Biochemist: What stands out at this site is a tryptophan: one large side chain from the nanobody's second binding loop (CDR2) sits among mostly nonpolar residues of the target. That target is a metallophosphoesterase family protein from Solirubrobacterales, perhaps a single domain of it. Enzymes of this family typically use metal ions to cleave phosphate esters.
Target: MLVAVCADVHLHVTRLARVAALAREEGAEELWCLGDVVDALLGAPPAVLADAVARATDLCDLVLAGNHELWALQRGLFDAATAAAVQDWSAVEERHGVGLVHGSLDDPYLEFVTTPLQAGRLLRAAPGWLALHGHTHTRRLWAATDTAPHARKLATRGVVRAGEERLLACPGALTGSRPSWLLVDLRERTLEWRPLR
Starting nanobody: QVQLVETGGGLVQAGGSLRLSCATSGFTKLIVASGWYRQAPGKERELVASIGGWSVTDYADSVKGRFTISRDNAKNTISLEMNSLKPDDTAVYYCNIDLGLGPDGLNWGQGTQVTVSS

Structure prediction before any mutation:
């Protein structure tokens, strides 16, 4: 089973649509978005936020809520229909045995997972061999055994094959100057980061 | 807003069982963690059990092996199954929901009394 993963869209709905098209061409069966579809800080009109939420709902098989969705709900930035749709998104999910979170389990909306200790804690809680996070906007790969207190950082170049260790990965972001997404083969247990060109 | 209703408390003999239930409504998909706390007279409120993301559970040492927390997202309920009850388990039990908003995201029910007679 091939799955495409993206995160941190921040209103770049054209980029999200591009990832969906490329994922289909690669034979991905599902597209997962790890949150921050909108941006609560840019002052975008409600119609722009509504369009982004509608596009993500249409294009993705799973969408997490990120801190920007939470902030937009708290600040009343969505129209009623869009708010209702976003309230169905969780910051924490499990799908096909993969753990999904926007930030971390300790703080699903706000914590940046950036240290070996944080990654190790998250990997010990993982439901299987792979967990995925967003929020940091950084392509990242961590590995640990299920008893290790600290994870170790691995390179994100080429095709990564899972060994005996659990893997924690971030696809990077669709916002910014170097957008990227992640292709996951759940059967072969492989990861490959893809730049969005 | 999340709303919480606890049920299932009461009087039970030592060695008996009770099942507490917490019905949640409102923004329930935003819930990142749930728990049961208890407060005996003259004591501080203490964590009894919690269930978080990826179904990670935690228990107070005094209840391990006797109590089980569970969550049913389809029914929007959080349950605490309490077996082998002891008089020391006598307390008001509170359901707690964390929306991931720091202290402002914590929501509490009004509590349900559990009394275990010797």
């Amino acid at each position: 089973m091939l799955v495409a993963v993206c995160a941190d869209v921040h209103l770049h709905v054209t980029r999200l649509a591009r990832v969906a098209a490329l994922a289909r061409e690669e034979g991905a069966e599902e597209l997962w978005c790890l949150g921050d579809v909108v941006d609560a800080l840019l002052g975008a009109p409600p119609a722009v936020l509504a369009d982004a939420v509608a596009r993500a709902t249409d294009l993705c098989d799973l969408v997490l809520a990120g801190n920007h969705e939470l902030w937009a709900l708290q600040r009343g930035l969505f129209d009623a229909a869009t708010a209702a749709a976003v309230q169905d998104w969780s910051a924490v999910e499990e799908r096909h045995g993969v753990g999904l979170v926007h930030g971390s389990l300790d703080d699903p909306y706000l914590e940046f997972v950036t240290t070996p200790l944080q990654a190790g804690r998250l990997l010990r809680a993982a439901p299987g061999w792979l967990a995925l996070h967003g929020h940091t906007h950084t392509r990242r790969l961590w590995a640990a055994t299920d008893t290790a207190p600290h994870a170790r950082k691995l390179a994100t170049r080429g095709v990564v094959r899972a060994g005996e260790e659990r893997l924690l990965a971030c696809p990077g972001a669709l916002t910014g100057s170097r957008p990227s997404w992640l292709l996951v083969d759940l059967r072969e247990r492989t990861l490959e980061w893809r730049p969005l060109r | 807003q999340v709303q919480l209703v606890e049920t299932g408390g009461g009087l039970v003999q030592a060695g008996g069982s009770l099942r507490l239930s917490c019905a949640t409504s409102g923004f329930t998909k935003l819930i990142v963690a749930s728990g049961w706390y208890r407060q005996a007279p003259g004591k501080e409120r203490e964590l009894v059990a919690s269930i978080g993301g990826w179904s990670v559970t935690d228990y107070a040492d005094s209840v391990k092996g006797r109590f089980t927390i569970s969550r049913d997202n389809a029914k929007n309920t959080i349950s605490l199954e309490m077996n082998s009850l002891k008089p020391d388990d006598t307390a008001v039990y509170y359901c707690n929901i964390d929306l991931g908003l720091g202290p402002d995201g914590l929501n509490w029910g009004q509590g349900t009394q559990v009394t275990v007679s010797s």
What holds the two together?

Structural biologist: Structures and binding outcomes alike are computed here, not measured. Numbering simply counts along each chain, not by an antibody scheme. The tryptophan is Trp54. It lies against the target's Val92, Gly99, Leu100, Val101, Leu105, Leu122, Ala125, Ala126, Pro127 and Ala131, and its side chain hydrogen-bonds to the backbone of Glu93 and Leu100. In CDR1, Phe27 meets the target's Gln87, Lys29 meets Asp88 and Val32 meets Pro108. In CDR3, Leu101 meets Leu70.

Biochemist: Round 1 changes CDR1 with F27S, I31V and V32I. Phe27 and Val32 have the contacts you gave, and Ile31 has no steady one. How does the trio fare?

Structural biologist: It is predicted to bind better than the starting design, so all three substitutions carry forward into a new parent. Ser27 hydrogen-bonds to the backbone of the target's Gln87, Val31 just reaches Ala91, and Ile32 touches Tyr109 as well as Pro108. Lys29 now forms a salt bridge with Asp88. The larger Ile32 may cover more nonpolar surface, but the round doesn't separate the three.

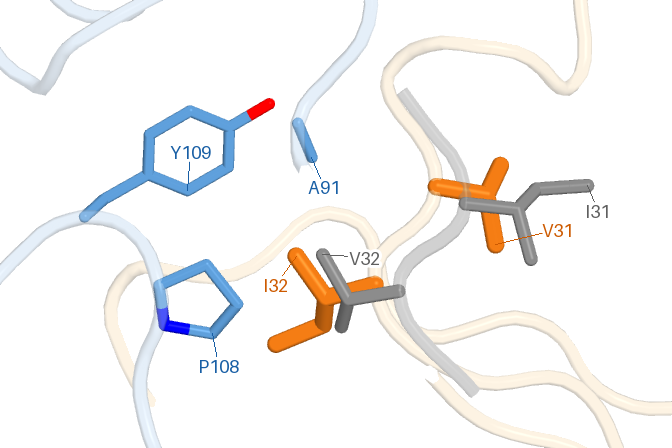
V32I and I31V beside the target's Ala91, Pro108 and Tyr109, with the old side chains gray, the new ones orange and the target's residues blue. In every panel, a dashed line is a polar contact in that particular model; only those that persist from model to model count as bonds in the text.

Biochemist: Round 2 combines K29R, W54Y and L101V. Lys29 holds Asp88, Trp54 fills its pocket, and Leu101 now lies against the target's Leu70, Trp71 and Leu110. What happens?

Structural biologist: Predicted affinity falls steeply, and the parent stays. The model gives no dependable placement for the new side chains, so their contacts can't be read. Tyrosine is smaller than tryptophan and may fill the pocket less well, though any of the three could contribute.

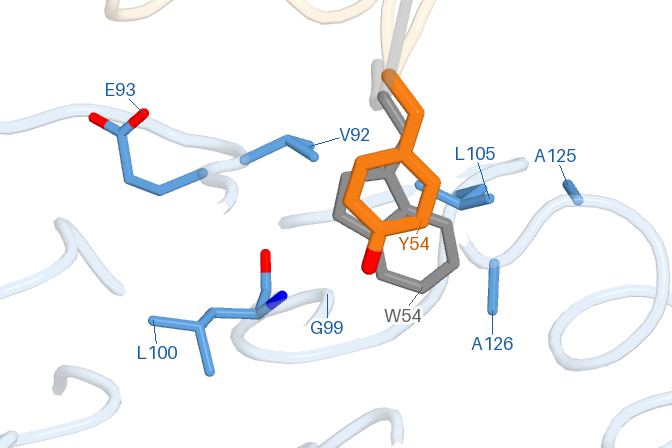
W54Y beside the target's Val92, Glu93, Gly99, Leu100, Leu105, Ala125 and Ala126.

Biochemist: Round 3 is S27L, L30Q and I32W. Ser27 hydrogen-bonds to Gln87's backbone. Leu30 touches Gln87, and its own backbone hydrogen-bonds to Tyr109. Ile32 sits on Pro108 and Tyr109. Better or worse?

Structural biologist: Much worse, by prediction, so the parent is unchanged. The modelled pose is too uncertain to show what replaces those contacts. One possibility is that tryptophan is too bulky where isoleucine sat, but the three changes came together.

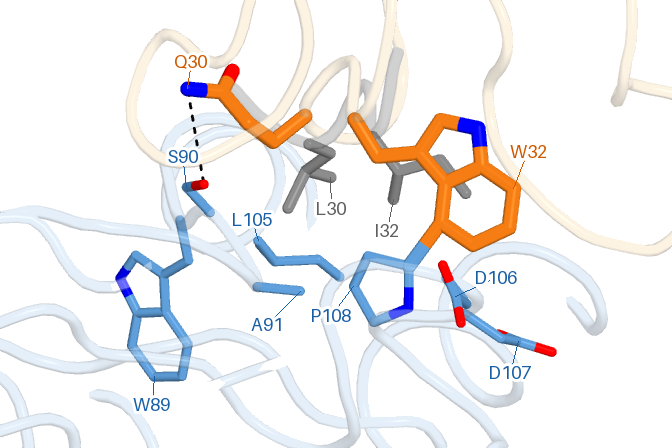
L30Q and I32W beside the target's Trp89, Ser90, Ala91, Leu105, Asp106, Asp107 and Pro108.

Biochemist: Round 4 brings G53S, L99I and L101D. Gly53 grazes the target's Val92 and Leu105, Leu99 grazes Leu70 and Tyr109, and Leu101 rests on Leu70, Trp71 and Leu110. And the outcome?

Structural biologist: The predicted effect is strongly negative, and the parent holds. No reliable new contacts emerge. L101D would put a negative charge among largely nonpolar neighbors, a plausible cost, though not one this round isolates.

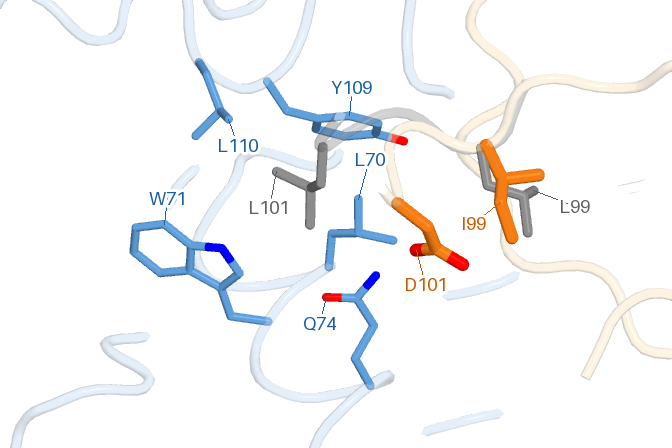
L101D and L99I, laid onto the earlier design's pose, beside the target's Leu70, Trp71, Gln74, Tyr109 and Leu110.

Biochemist: Round 5 pairs A33R with L99F. Ala33 has no steady contact, and Leu99 only skims Leu70 and Tyr109. Does the pair change much?

Structural biologist: Yes: it is predicted to bind far more tightly, and both substitutions join the parent. Arg33's side chain hydrogen-bonds to the backbone of the target's Asp106, while Phe99 skims the same two residues as before. Leu30 also reaches Ser90, and Leu101 reaches Gln74. Arginine's long polar side chain offers a bond alanine cannot make, but the share owed to L99F is unknown.

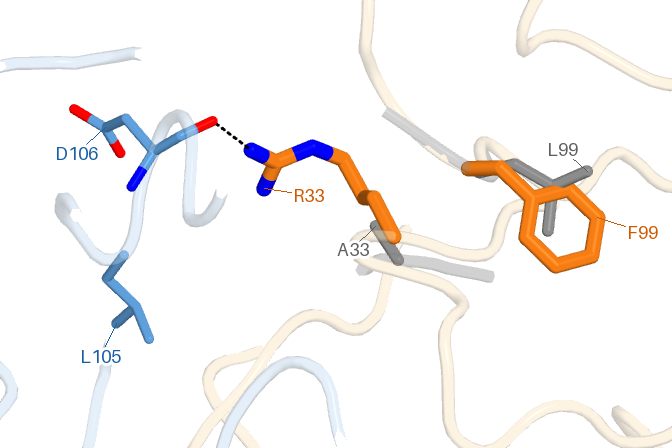
L99F and A33R beside the target's Leu105 and Asp106.

Biochemist: Round 6 is L30R with W54F. Leu30 touches Gln87 and Ser90 and keeps its backbone bond to Tyr109. Trp54 still fills the pocket, its side chain bonded to Glu93's backbone. What do the predictions say?

Structural biologist: The pair is expected to hurt badly, so neither is kept. Arg30 retains Gln87 and the backbone bond but loses Ser90. Phe54 loses the bond to Glu93 and its contacts with Leu100, Val101, Leu122 and Ala131. Phenylalanine is smaller and lacks tryptophan's polar ring nitrogen, which may explain part of the drop.

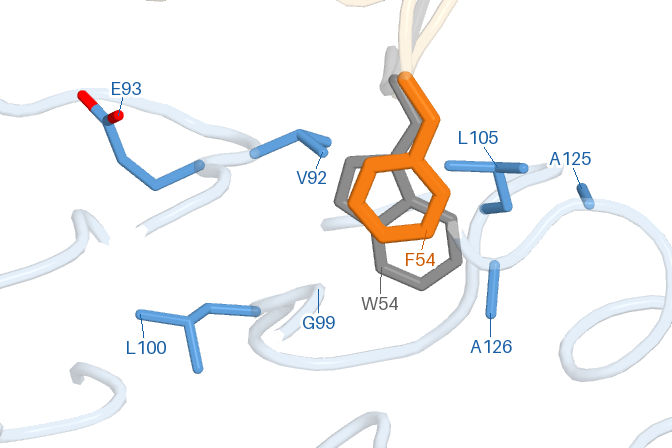
W54F beside the target's Val92, Glu93, Gly99, Leu100, Leu105, Ala125 and Ala126.

Biochemist: Round 7 tries G53S and L101Y. Gly53 grazes Val92 and Leu105; Leu101 lies on Leu70, Gln74 and Leu110. Where does that lead?

Structural biologist: To a large predicted loss of affinity; the parent remains. Yet Ser53 hydrogen-bonds to Leu105's backbone, and Tyr101 bonds to Gln87 while giving up Leu110. These contacts don't account for so large a drop.

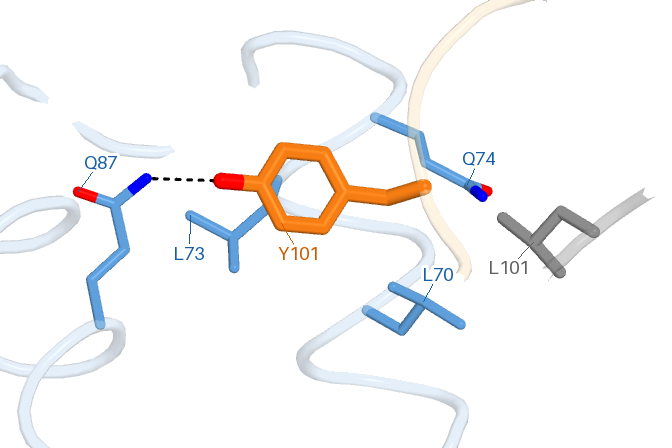
L101Y, with the old binder laid onto the new pose, beside the target's Leu70, Leu73, Gln74 and Gln87.

Biochemist: Round 8 has K29R, R33Y and W54M. Lys29 makes a salt bridge with Asp88 and hydrogen bonds to the backbone of Asp88 and Ala91. Arg33 bonds to Asp106's backbone, and Trp54 occupies the pocket. Help or harm?

Structural biologist: Considerable harm is predicted, and the parent stands. The new side chains have no trustworthy positions. Methionine is nonpolar but smaller than tryptophan and not aromatic, so it may be a poor stand-in, although the other two changes may matter too.

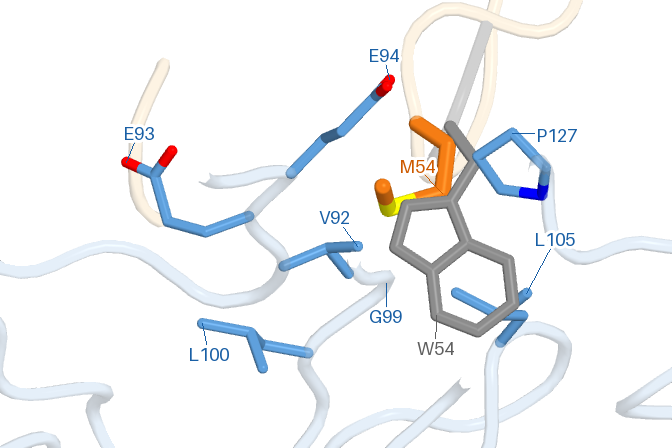
W54M beside the target's Val92, Glu93, Glu94, Gly99, Leu100, Leu105 and Pro127.

Biochemist: Round 9 is L30N, W54F and L101V. Leu30 covers Gln87 and Ser90, Trp54 fills the pocket, and Leu101 meets Leu70, Gln74 and Leu110. How does this compare with the parent?

Structural biologist: It is predicted to bind far more weakly, so nothing carries over. The contacts are unresolved. All three new side chains are smaller than the ones they replace, and lost nonpolar contact is a reasonable guess.

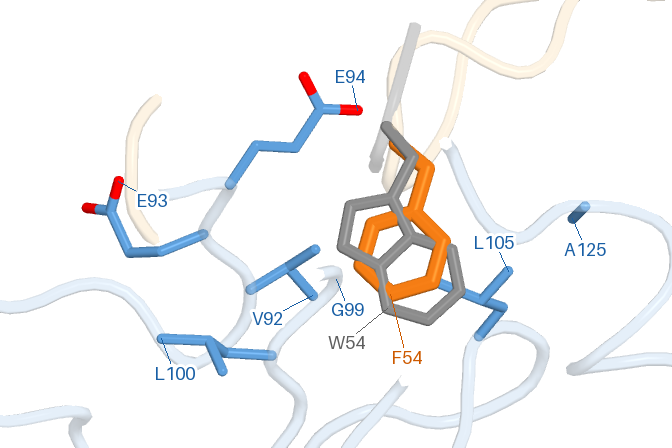
W54F beside the target's Val92, Glu93, Glu94, Gly99, Leu100, Leu105 and Ala125.

Biochemist: Round 10 makes L30Y, R33V and W54I. The old residues meet Gln87 and Ser90, Asp106's backbone, and the tryptophan pocket, respectively. What is the verdict?

Structural biologist: Predicted affinity drops sharply, and the parent is retained. Again the model leaves the new contacts unsettled. Valine cannot replace arginine's side-chain hydrogen bond, and isoleucine is much smaller than tryptophan; either could contribute.

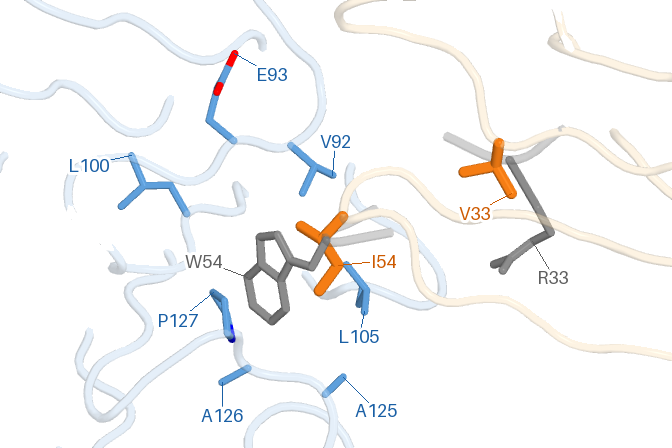
W54I and R33V, laid onto the earlier design's pose, beside the target's Val92, Glu93, Leu100, Leu105, Ala125, Ala126 and Pro127.

Biochemist: Round 11 is L30T and I32P. Leu30 touches Gln87 and Ser90 and bonds to Tyr109 through its backbone; Ile32 rests on Pro108 and Tyr109. What follows?

Structural biologist: A large negative effect is predicted, leaving the parent as it was. Thr30 keeps only Ser90, and Pro32 only Pro108. Neighboring Lys29 loses its salt bridge with Asp88, and that lost charge pairing may be part of the cost.

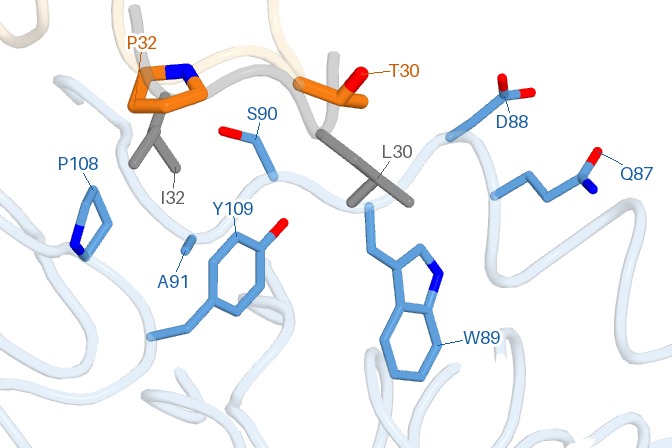
L30T and I32P beside the target's Gln87, Asp88, Trp89, Ser90, Ala91, Pro108 and Tyr109.

Biochemist: Round 12 stays in CDR2 with G53K and V56M. Gly53 brushes Val92 and Leu105, and Val56 brushes Leu105 and Ala125. Do larger side chains pay off?

Structural biologist: No, they are predicted to bind much worse, and the parent persists. Lys53 rests on Val92 and Met56 on Ala125, but Trp54 loses Val101. The added bulk may disturb the neighboring tryptophan, though the pair can't be untangled.

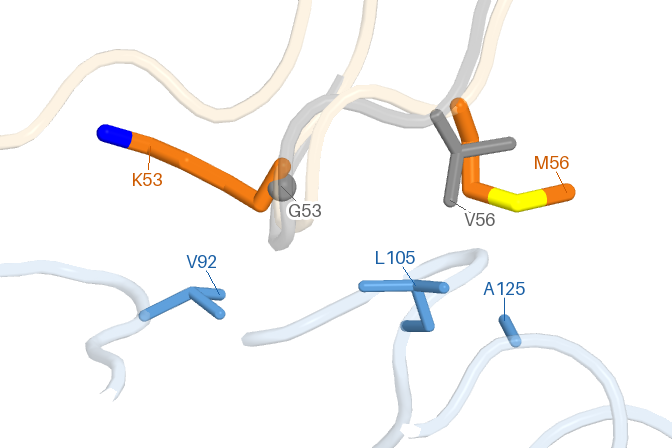
G53K and V56M beside the target's Val92, Leu105 and Ala125.

Biochemist: Round 13 combines S27H, G53V and L101D. Ser27 now only grazes Gln87, Gly53 grazes Val92 and Leu105, and Leu101 sits on Leu70, Gln74 and Leu110. The result?

Structural biologist: The trio is expected to hurt a great deal; the parent is kept. No new contact can be read with confidence. Aspartate's charge again seems ill suited to the nonpolar surroundings of position 101, but it was not tested alone.

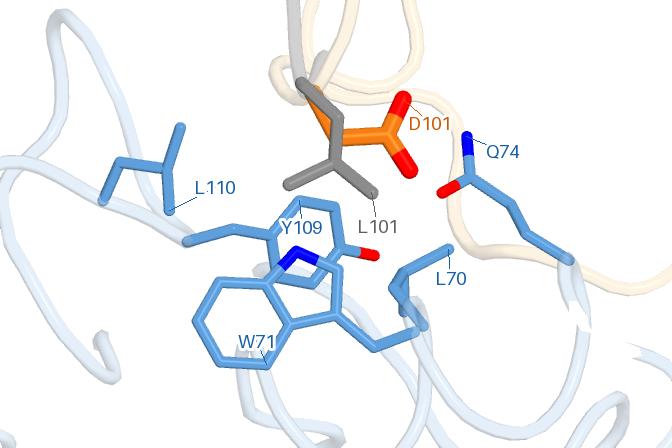
L101D, laid onto the earlier design's pose, beside the target's Leu70, Trp71, Gln74, Tyr109 and Leu110.

Biochemist: Round 14 is S27Y, K29D and L101Y. Ser27 grazes Gln87, Lys29 pairs with Asp88, and Leu101 covers Leu70, Gln74 and Leu110. What does reversing the charge at 29 do?

Structural biologist: With its two companions, it is predicted to bind far worse, so the parent survives. The pose is too unsure for contacts. Aspartate would face the target's Asp88, and two like charges should repel.

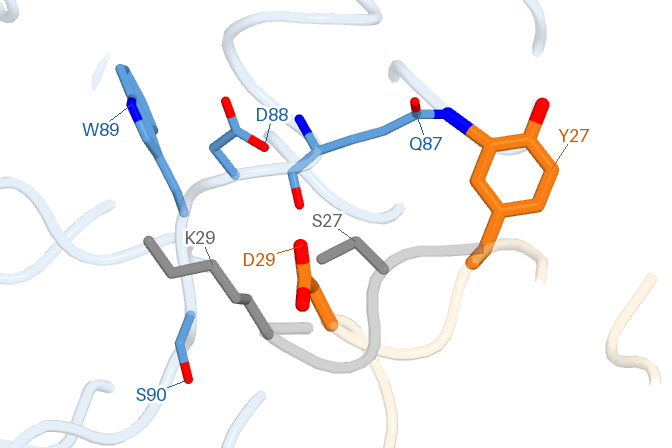
K29D and S27Y beside the target's Gln87, Asp88, Trp89 and Ser90.

Biochemist: Round 15 enlarges three side chains: S27R, L30F and L101F. Ser27 grazes Gln87, Leu30 touches Gln87 and Ser90, and Leu101 touches Leu70, Gln74 and Leu110. Does the size help?

Structural biologist: Predicted affinity falls heavily instead, and the parent is unaltered. Arg27 rests on Gln87, Phe30 on Leu73, Gln87 and Tyr109, and Phe101 on Leu70 and Tyr109. Meanwhile Lys29 loses its salt bridge and its hydrogen bonds to Asp88 and Ala91, which may outweigh the added contact.

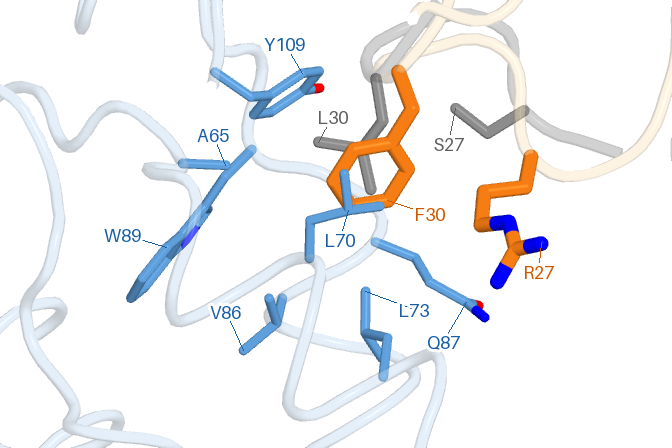
L30F and S27R beside the target's Ala65, Leu70, Leu73, Val86, Gln87, Trp89 and Tyr109.

Biochemist: Round 16 is milder: L30I and L101V. Leu30 touches Gln87 and Ser90, with its backbone bonded to Tyr109; Leu101 touches Leu70, Gln74 and Leu110. Are these tolerated?

Structural biologist: Not by the predictions, which show a large loss, so neither is adopted. Ile30 touches only Tyr109, and Val101 only Leu70. Lys29 loses its hydrogen bonds to Asp88 and Ala91. Even modest changes of nonpolar shape may matter here, though the two came together.

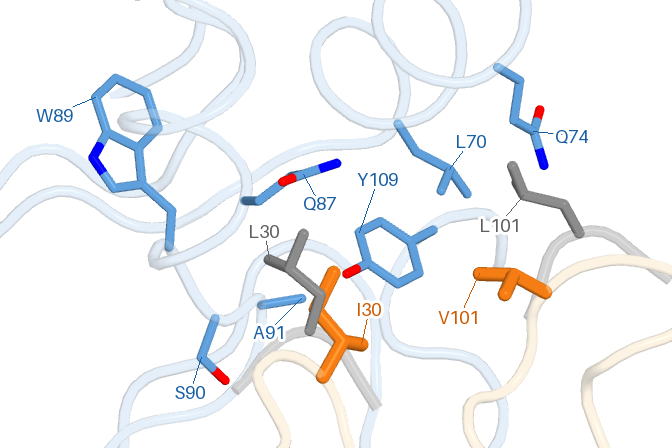
L30I and L101V beside the target's Leu70, Gln74, Gln87, Trp89, Ser90, Ala91 and Tyr109.

Biochemist: Which design is best overall, then?

Structural biologist: The parent from round 5, carrying F27S, I31V, V32I, A33R and L99F. It is predicted to bind far better than the start, with moderate confidence in its modelled interface.
Final nanobody: QVQLVETGGGLVQAGGSLRLSCATSGSTKLVIRSGWYRQAPGKERELVASIGGWSVTDYADSVKGRFTISRDNAKNTISLEMNSLKPDDTAVYYCNIDFGLGPDGLNWGQGTQVTVSS

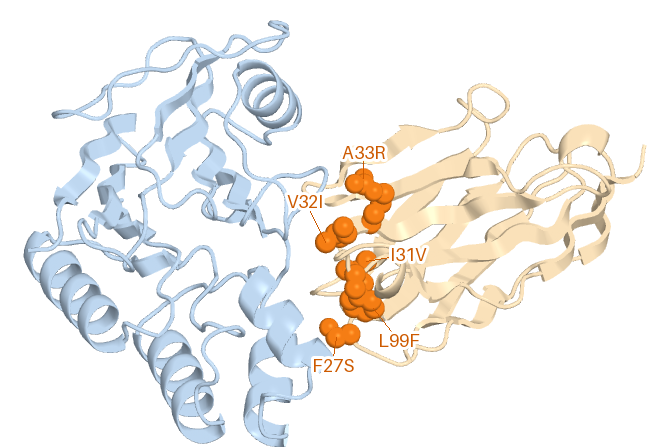
The whole final complex, with the target pale blue, the binder pale orange and the side chains that differ from the start shown as orange spheres.

Biochemist: What does this target want from a binder?

Structural biologist: The predictions favor a large aromatic side chain with a polar ring nitrogen at 54: tryptophan fills the pocket, and every round with tyrosine, phenylalanine, methionine or isoleucine there loses badly. At 29 they favor lysine, whose positive charge pairs with the target's Asp88. Aspartate reverses that charge, and even arginine appears only in losing rounds.

Leucine is favored at 30 and 101. Polar, charged, smaller and aromatic replacements all sit in losing combinations, so their individual costs remain uncertain. Isoleucine at 32 suits Pro108 and Tyr109 better than tryptophan or proline seems to, and arginine at 33 offers a hydrogen bond to Asp106's backbone. Glycine at 53 is best left small, since serine, lysine and valine all accompany losses. Above all, avoid shrinking Trp54 or disturbing Lys29's hold on Asp88.